User: A lone histidine sits at the end of a helix in this site on PilT, the bacterial twitching motility protein.

Target sequence: MSGSAPFLLDTHVVVWAVHEPDRLSTHARALITDVRHELLVSAASAWELATKSRVGKLPGGELLVATFEQQVAALGATLVDITPQDAILAGGFAWSHRDPFDRMLAAQALTRSGVLVTADPALTALAAVPTVW

Starting minibinder: DEAIRRYARSQRGLMRMNLRIAEAAARRLGRRVSEMSERALRMFIRNVQASIESVRRVGLPRAPRVIAALREVLEEAREELRRVRRQ

A model of the two together, with the target as the first chain:
Amino acid sequence: MSGSAPFLLDTHVVVWAVHEPDRLSTHARALITDVRHELLVSAASAWELATKSRVGKLPGGELLVATFEQQVAALGATLVDITPQDAILAGGFAWSHRDPFDRMLAAQALTRSGVLVTADPALTALAAVPTVW
Amino acid sequence: DEAIRRYARSQRGLMRMNLRIAEAAARRLGRRVSEMSERALRMFIRNVQASIESVRRVGLPRAPRVIAALREVLEEAREELRRVRRQ
Repeated sequence: MSGSAPFLLDTHVVVWAVHEPDRLSTHARALITDVRHELLVSAASAWELATKSRVGKLPGGELLVATFEQQVAALGATLVDITPQDAILAGGFAWSHRDPFDRMLAAQALTRSGVLVTADPALTALAAVPTVW
Repeated sequence: DEAIRRYARSQRGLMRMNLRIAEAAARRLGRRVSEMSERALRMFIRNVQASIESVRRVGLPRAPRVIAALREVLEEAREELRRVRRQ
């Protein structure tokens, strides 16, 4: 991967980078801590975290949700909006995986010519999207 | 409780990460480590202050405990900033 592509962080990577950095691979940790890399975090990740916190699937997550923007900034990442083009692609591209948050992250990586930082087997198996871990 | 301590620990970890990034950037750019570290600490302090305000505004049930923990992190960052500025 040449040094100009942005790295879009999977939602779990954001949580791990903030709370449990030892769960990051050596490679992912090196990527996140290198100032030369453009790091992106999707608004879809905010939506996913808020949803999981509300339904009880993210214990203690209310603190991360309440301070989400500050945590993204503290990682040195840029929070990016969901555009209509992102949404249309996420909804429509040929992939049997149904998780709307994963589909949005994959779509946003594609529309920004980026690399998705993820350990999720479903995302790493998707040939259309470059991934790194 | 444990969630609040974990959150405070994560904030301290982020401070240390940002300082390591600043140090590496200083070496790469031929800049003084103290200058880059000071910049990173001022940004981190601003972010912690913003986090305190967000916790207050949201009105979390344990907001006073969270804010107290964040104020400890803030003071640690301020002490580190003073140390760096003496360099």

How are edits to the binder judged?

Model: Each design is compared with the incumbent, the best so far, from which it is made. The structures are models, and every verdict on binding is a prediction from a computed interface score, with nothing measured.

User: What do A3V and N18L do together?

Model: Predicted binding is greatly reduced. In the binder's first helix, A3 grazes target L63 and N18 hydrogen-bonds to the backbone of target A74. Leucine cannot make that bond, but the design has no reliable pose, and neither edit is isolated.

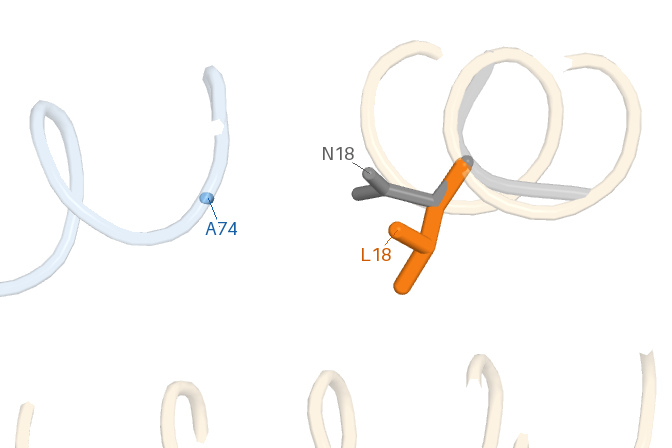
N18L, overlaid on the earlier pose near target A74, with the old side chain gray, the new one orange and target residues blue. Here and below, any dashes link polar atoms that lie close in one sampled model; only those that persist from model to model count as bonds in the text.

User: And S10N?

Model: It is far inferior by the score. Binder S10, also in the first helix, rests against target V18 and H19. Asparagine gains hydrogen bonds to H19 but loses the V18 contact, suggesting that fit matters more here than added bonds.

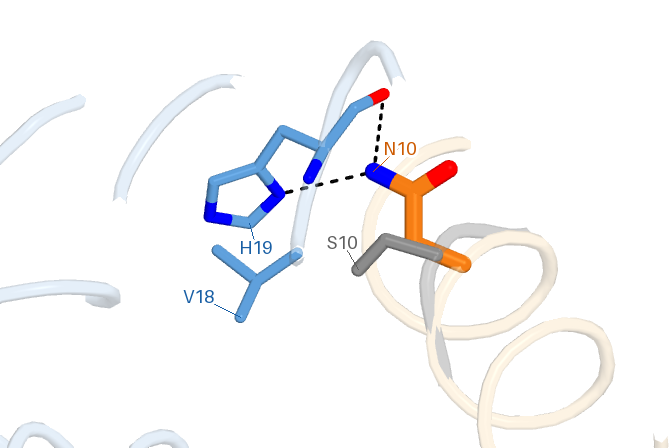
S10N beside target V18 and H19.

User: What about L14R with R28E?

Model: Predicted binding is sharply reduced, with no dependable pose. Binder L14 skims a largely nonpolar patch including target A17, V18 and L75, which may not suit arginine's charge. Any benefit from removing the positive charge near target R36 cannot be separated out.

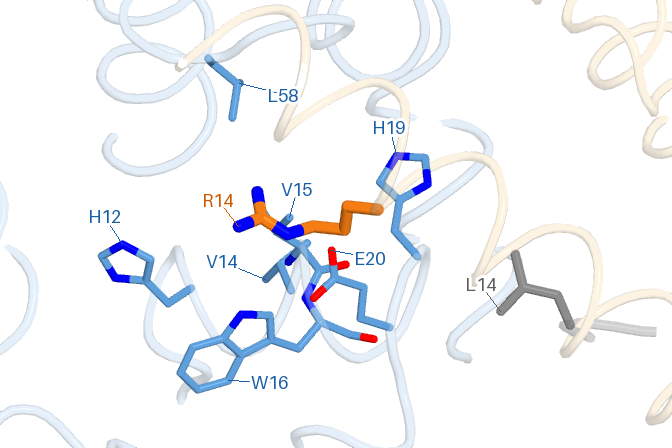
L14R overlaid on the earlier pose, with target W16, H19 and E20.

User: N18I with A25V?

Model: This design is much inferior by the score. Isoleucine cannot keep the bond to target A74, and valine adds bulk where alanine brushes target V35. Without a trustworthy pose, either could be responsible.

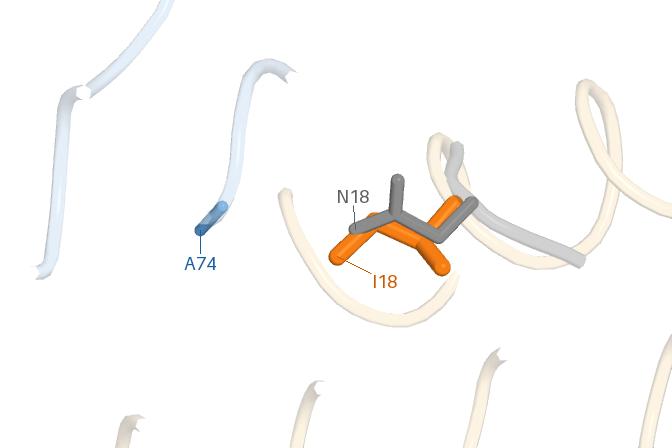
N18I near target A74.

User: How do R6P and I21L fare?

Model: Predicted binding is greatly reduced, and the binder's placement is uncertain. In the incumbent, R6 forms a salt bridge with target E20, while I21 lies against target T33 and V35. Proline removes the charge and may distort the helix, though I21L could also contribute.

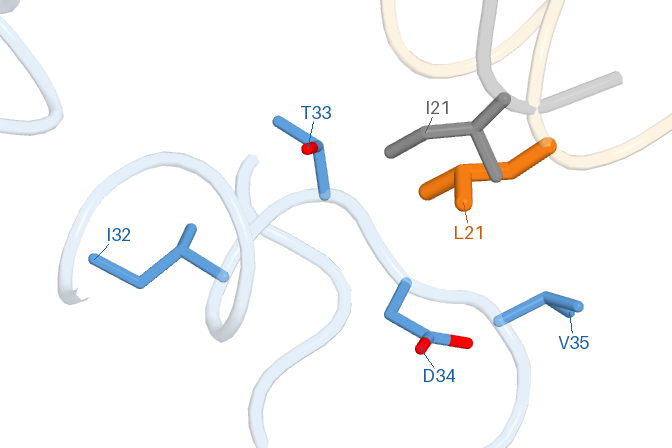
I21L near target T33 and V35.

User: R6K with Y7I?

Model: By the score it is far inferior, with no convincing pose. Binder Y7 leans on target L63 and hydrogen-bonds to target T67 and Q71. Lysine keeps the charge at position 6, so losing tyrosine is a plausible but unproven cause.

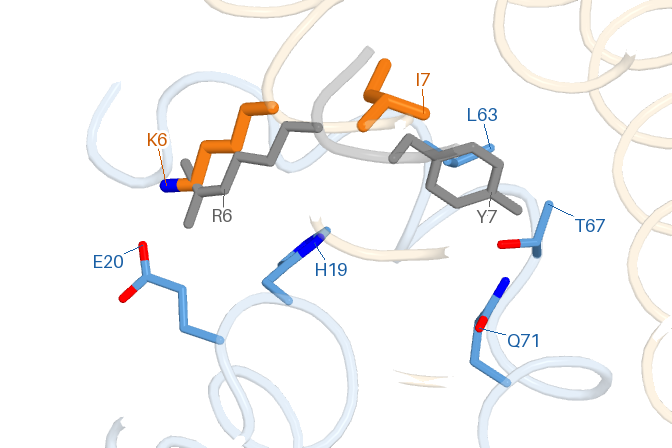
R6K and Y7I with target E20, L63, T67 and Q71.

User: What does S10G do?

Model: Predicted binding is improved, and this design becomes the incumbent. Serine sits against target V18 and H19, whereas glycine only grazes V18. The contacts do not explain the gain.

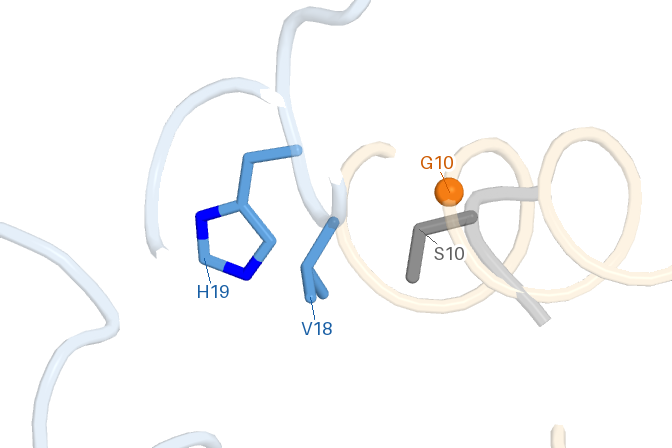
S10G beside target V18 and H19.

User: And R62L?

Model: It greatly reduces predicted binding and leaves no reliable pose. Binder R62, in a loop, has only marginal contact with target E62, but attraction between their opposite charges may still matter.

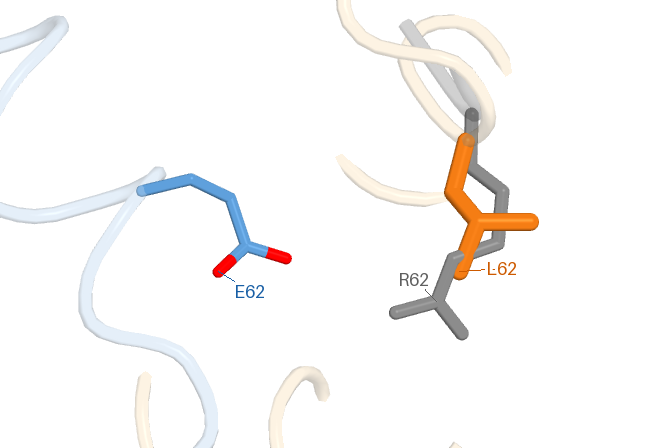
R62L near target E62.

User: What about Y7L?

Model: The design is far inferior by the score and cannot be placed with confidence. Tyrosine contacts target H19 and L63 and bonds to target T67 and Q71. Leucine has neither ring nor hydroxyl, so being hydrophobic seems insufficient here.

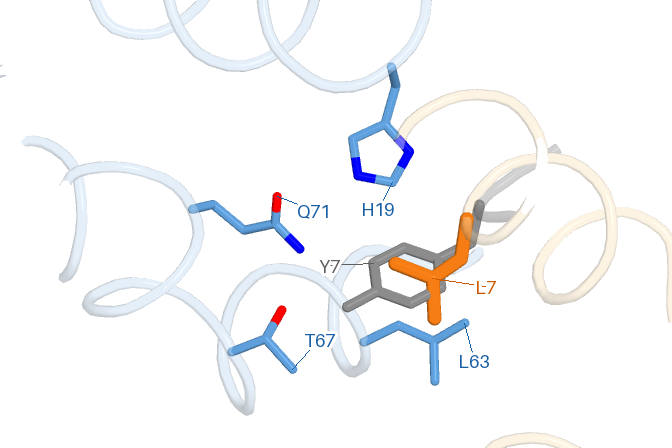
Y7L among target H19, L63, T67 and Q71.

User: S54Y?

Model: Predicted binding is heavily reduced. Binder S54, in the second helix, hydrogen-bonds to the backbone of target A66. Tyrosine is probably too large for so close an approach, although there is no firm pose to confirm it.

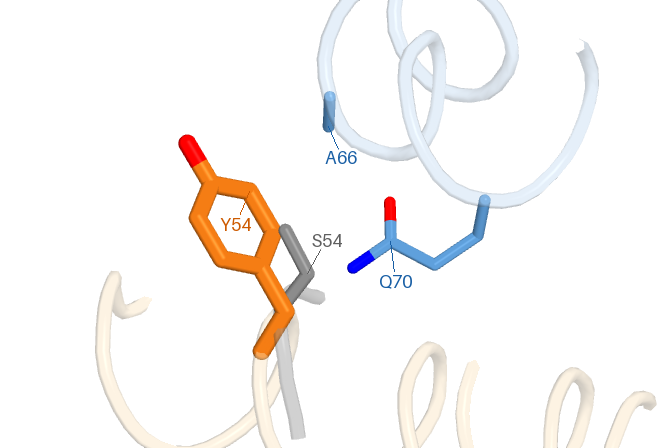
S54Y near target A66 and Q70.

User: R6V with R28E?

Model: The pair is much inferior by the score, with no settled pose. In this incumbent, R6 only brushes target H19, E20 and P59, while R28 lies against target R36. Glutamate might be expected to suit R36, yet neither design containing it supports that idea, and neither tests it alone.

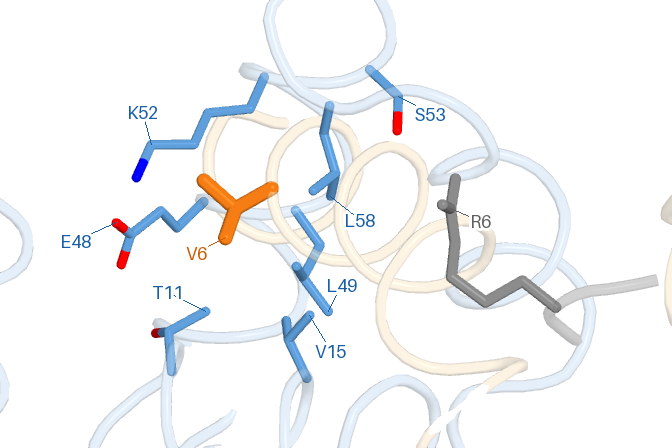
R6V overlaid on the earlier pose, with target E48, L49 and K52.

User: How about R6Y with L60R?

Model: Predicted binding is greatly reduced, and the pose is unresolved. Binder L60, in the loop, nestles against target E62 and A66. Arginine could pair with that glutamate but may sacrifice nonpolar packing, and its effect is entangled with that of R6Y.

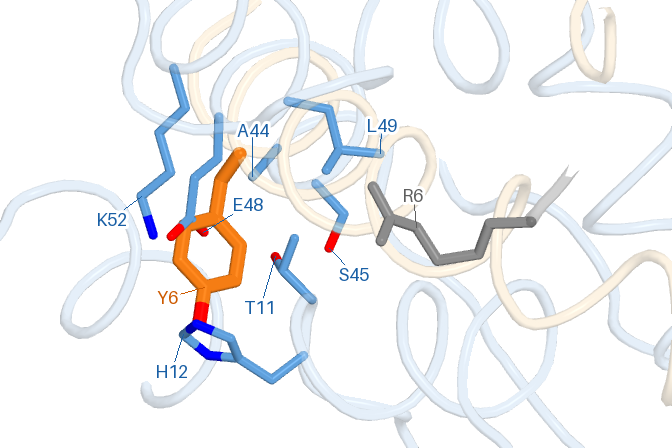
R6Y overlaid on the earlier pose, with target H12, E48 and K52.

User: What does A3D do?

Model: It is superior by the score and joins S10G in the incumbent. Alanine, near the start of the first helix, skims target G60 and L63. Aspartate settles against G60, despite the like charge of target E62 nearby. Binder R6 also regains its salt bridge with target E20, and binder N47 bonds to the backbone of target Q70, so the benefit may be partly indirect.

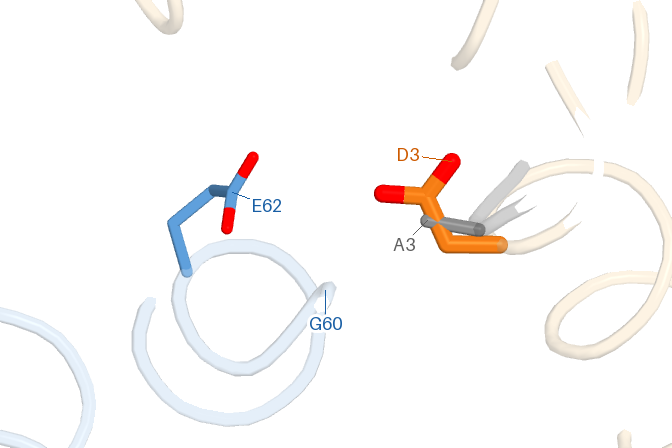
A3D near target G60 and E62.

User: Y7F with G10I?

Model: Predicted binding is sharply reduced. Phenylalanine contacts target L63 and T67 but lacks tyrosine's hydrogen bonds, and isoleucine presses on target V18 and H19. Binder D3 and R6 lose their packing against target G60 and E20, perhaps because the added bulk shifts the helix.

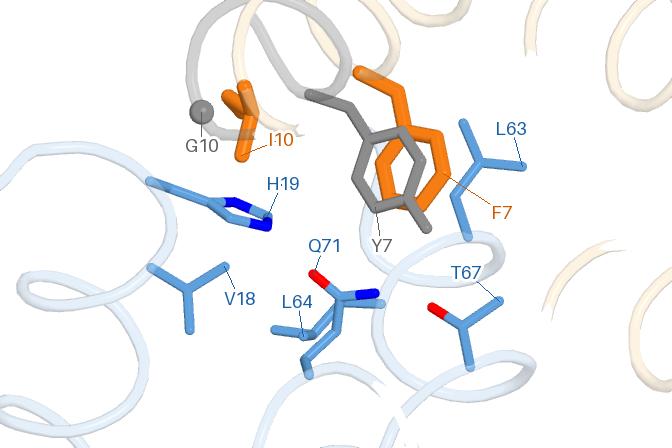
Y7F and G10I with target V18, H19, L63 and T67.

User: And A25D?

Model: Predicted binding is essentially unchanged, so the incumbent stays. Alanine has no consistent contact here and aspartate only grazes target V35, as suits a position at the interface's edge.

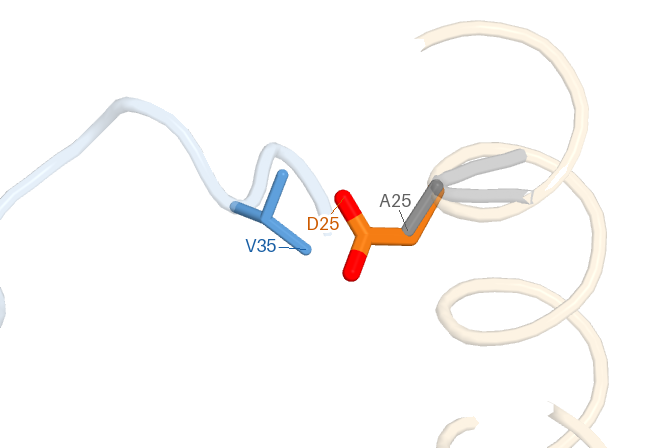
A25D near target V35.

User: Y7F with G10S?

Model: Predicted binding is improved, and both edits enter the incumbent. Binder F7 lies against target L63, T67 and Q71. The restored serine contacts target V18 and H19, hydrogen-bonding to the former's backbone and to the histidine. The gain comes even though binder R6 loses its salt bridge and binder L14 its packing on target V18.

This design differs from Y7F with G10I only at position 10, so serine is clearly favored over isoleucine there. Since glycine outscores serine in the earlier Y7 background, the two positions may be coupled.

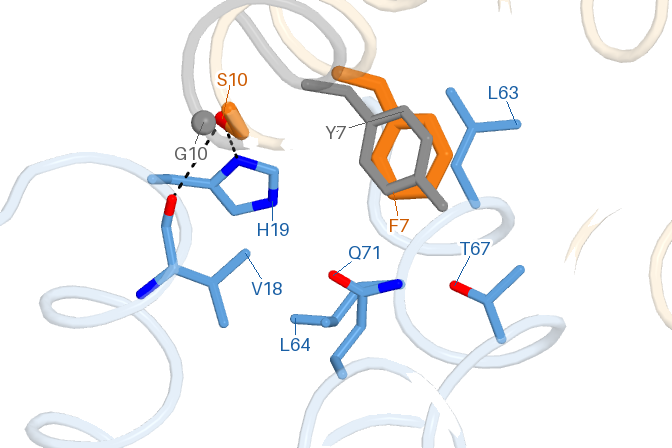
Y7F and G10S with target V18, H19, L63, T67 and Q71.

User: What about S10T with L60M?

Model: It is far inferior by the score. Threonine still touches target V18 and H19 but loses serine's hydrogen bonds, while methionine trades target A66 for L63. Binder R6 also loses a bond to the backbone of target P59. Either edit could account for the drop.

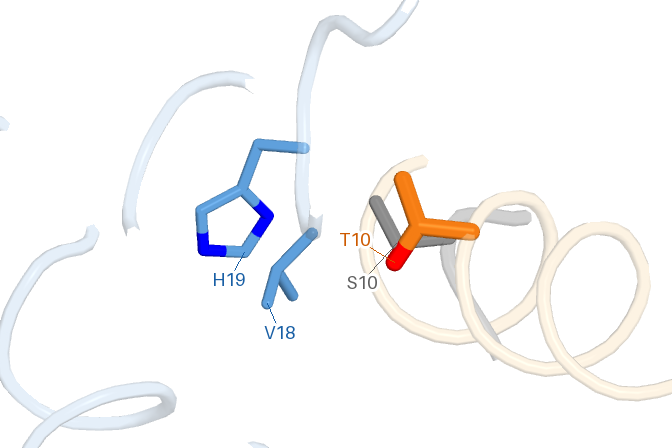
S10T beside target V18 and H19.

User: L14M with L60Y?

Model: Predicted binding is greatly reduced. Methionine meets target A74 and L75 more fully than leucine does, and tyrosine contacts target L63 in place of A66. Meanwhile binder D3 leaves target G60, and binder R6 and S10 lose their bonds to the target backbone. The new side chains may unseat the first helix.

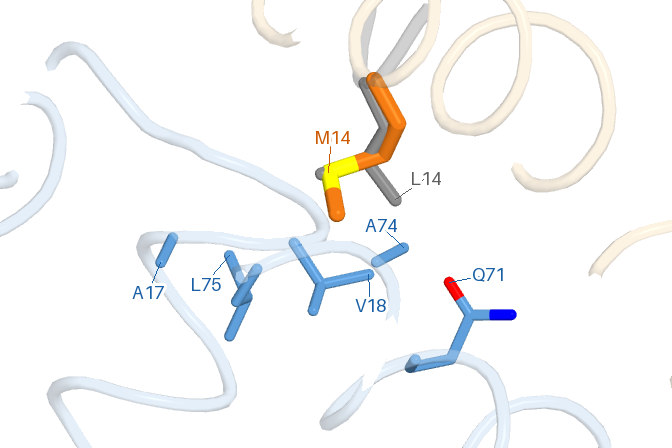
L14M among target A17, V18, A74 and L75.

User: And I21A?

Model: The score is about level, and the incumbent stays. Isoleucine rests on target T33, whereas alanine only skims T33 and V35. Binder R6 recovers its salt bridge with target E20, which may offset the lost packing.

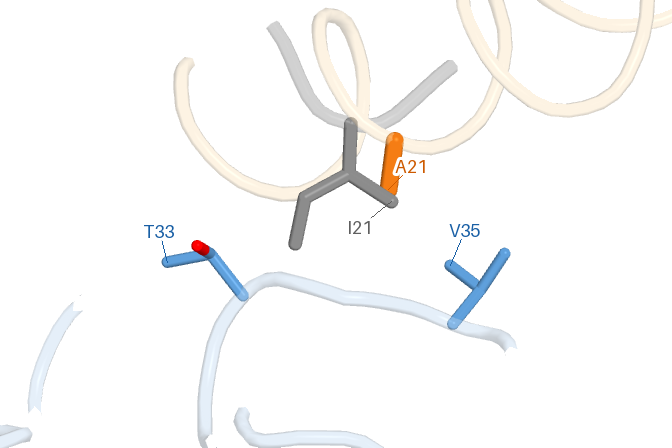
I21A near target T33 and V35.

User: Which design is best overall, and what does this target want?

Model: The best carries A3D and Y7F, with position 10 back at serine. Its modeled interface is confident, and predicted binding is greatly improved over the start.

Its sequence: DEDIRRFARSQRGLMRMNLRIAEAAARRLGRRVSEMSERALRMFIRNVQASIESVRRVGLPRAPRVIAALREVLEEAREELRRVRRQ

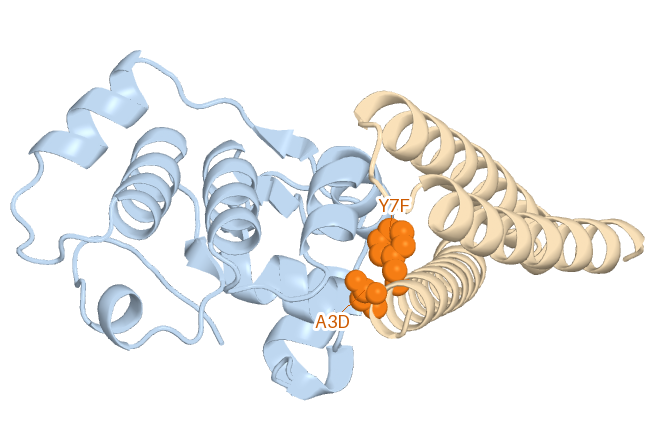
The whole final complex, with the target pale blue, the binder pale orange and side chains that differ from the start as orange spheres.

The predictions favor an aromatic ring at binder position 7, against target L63, T67 and Q71, and a very small residue at position 10, beside target V18 and H19. Phenylalanine with serine is the best pairing tried, and aspartate is favored at position 3.

Around them, the best model keeps binder Q11 bonded to target Q71, and binder N18, N47 and S54 bonded to the target backbone at A74, Q70 and A66. Binder M17, V58, L60 and V66 supply nonpolar packing, and binder R62 pairs with target E62. Binder positions 21 and 25 tolerate alanine and aspartate, respectively.

The predictions disfavor leucine at binder position 7 or 62, asparagine or isoleucine at 10, and tyrosine at 54. Replacing binder R6, L14, N18, R28 or L60 also scores poorly, but only paired edits test those positions, so that warning is less certain.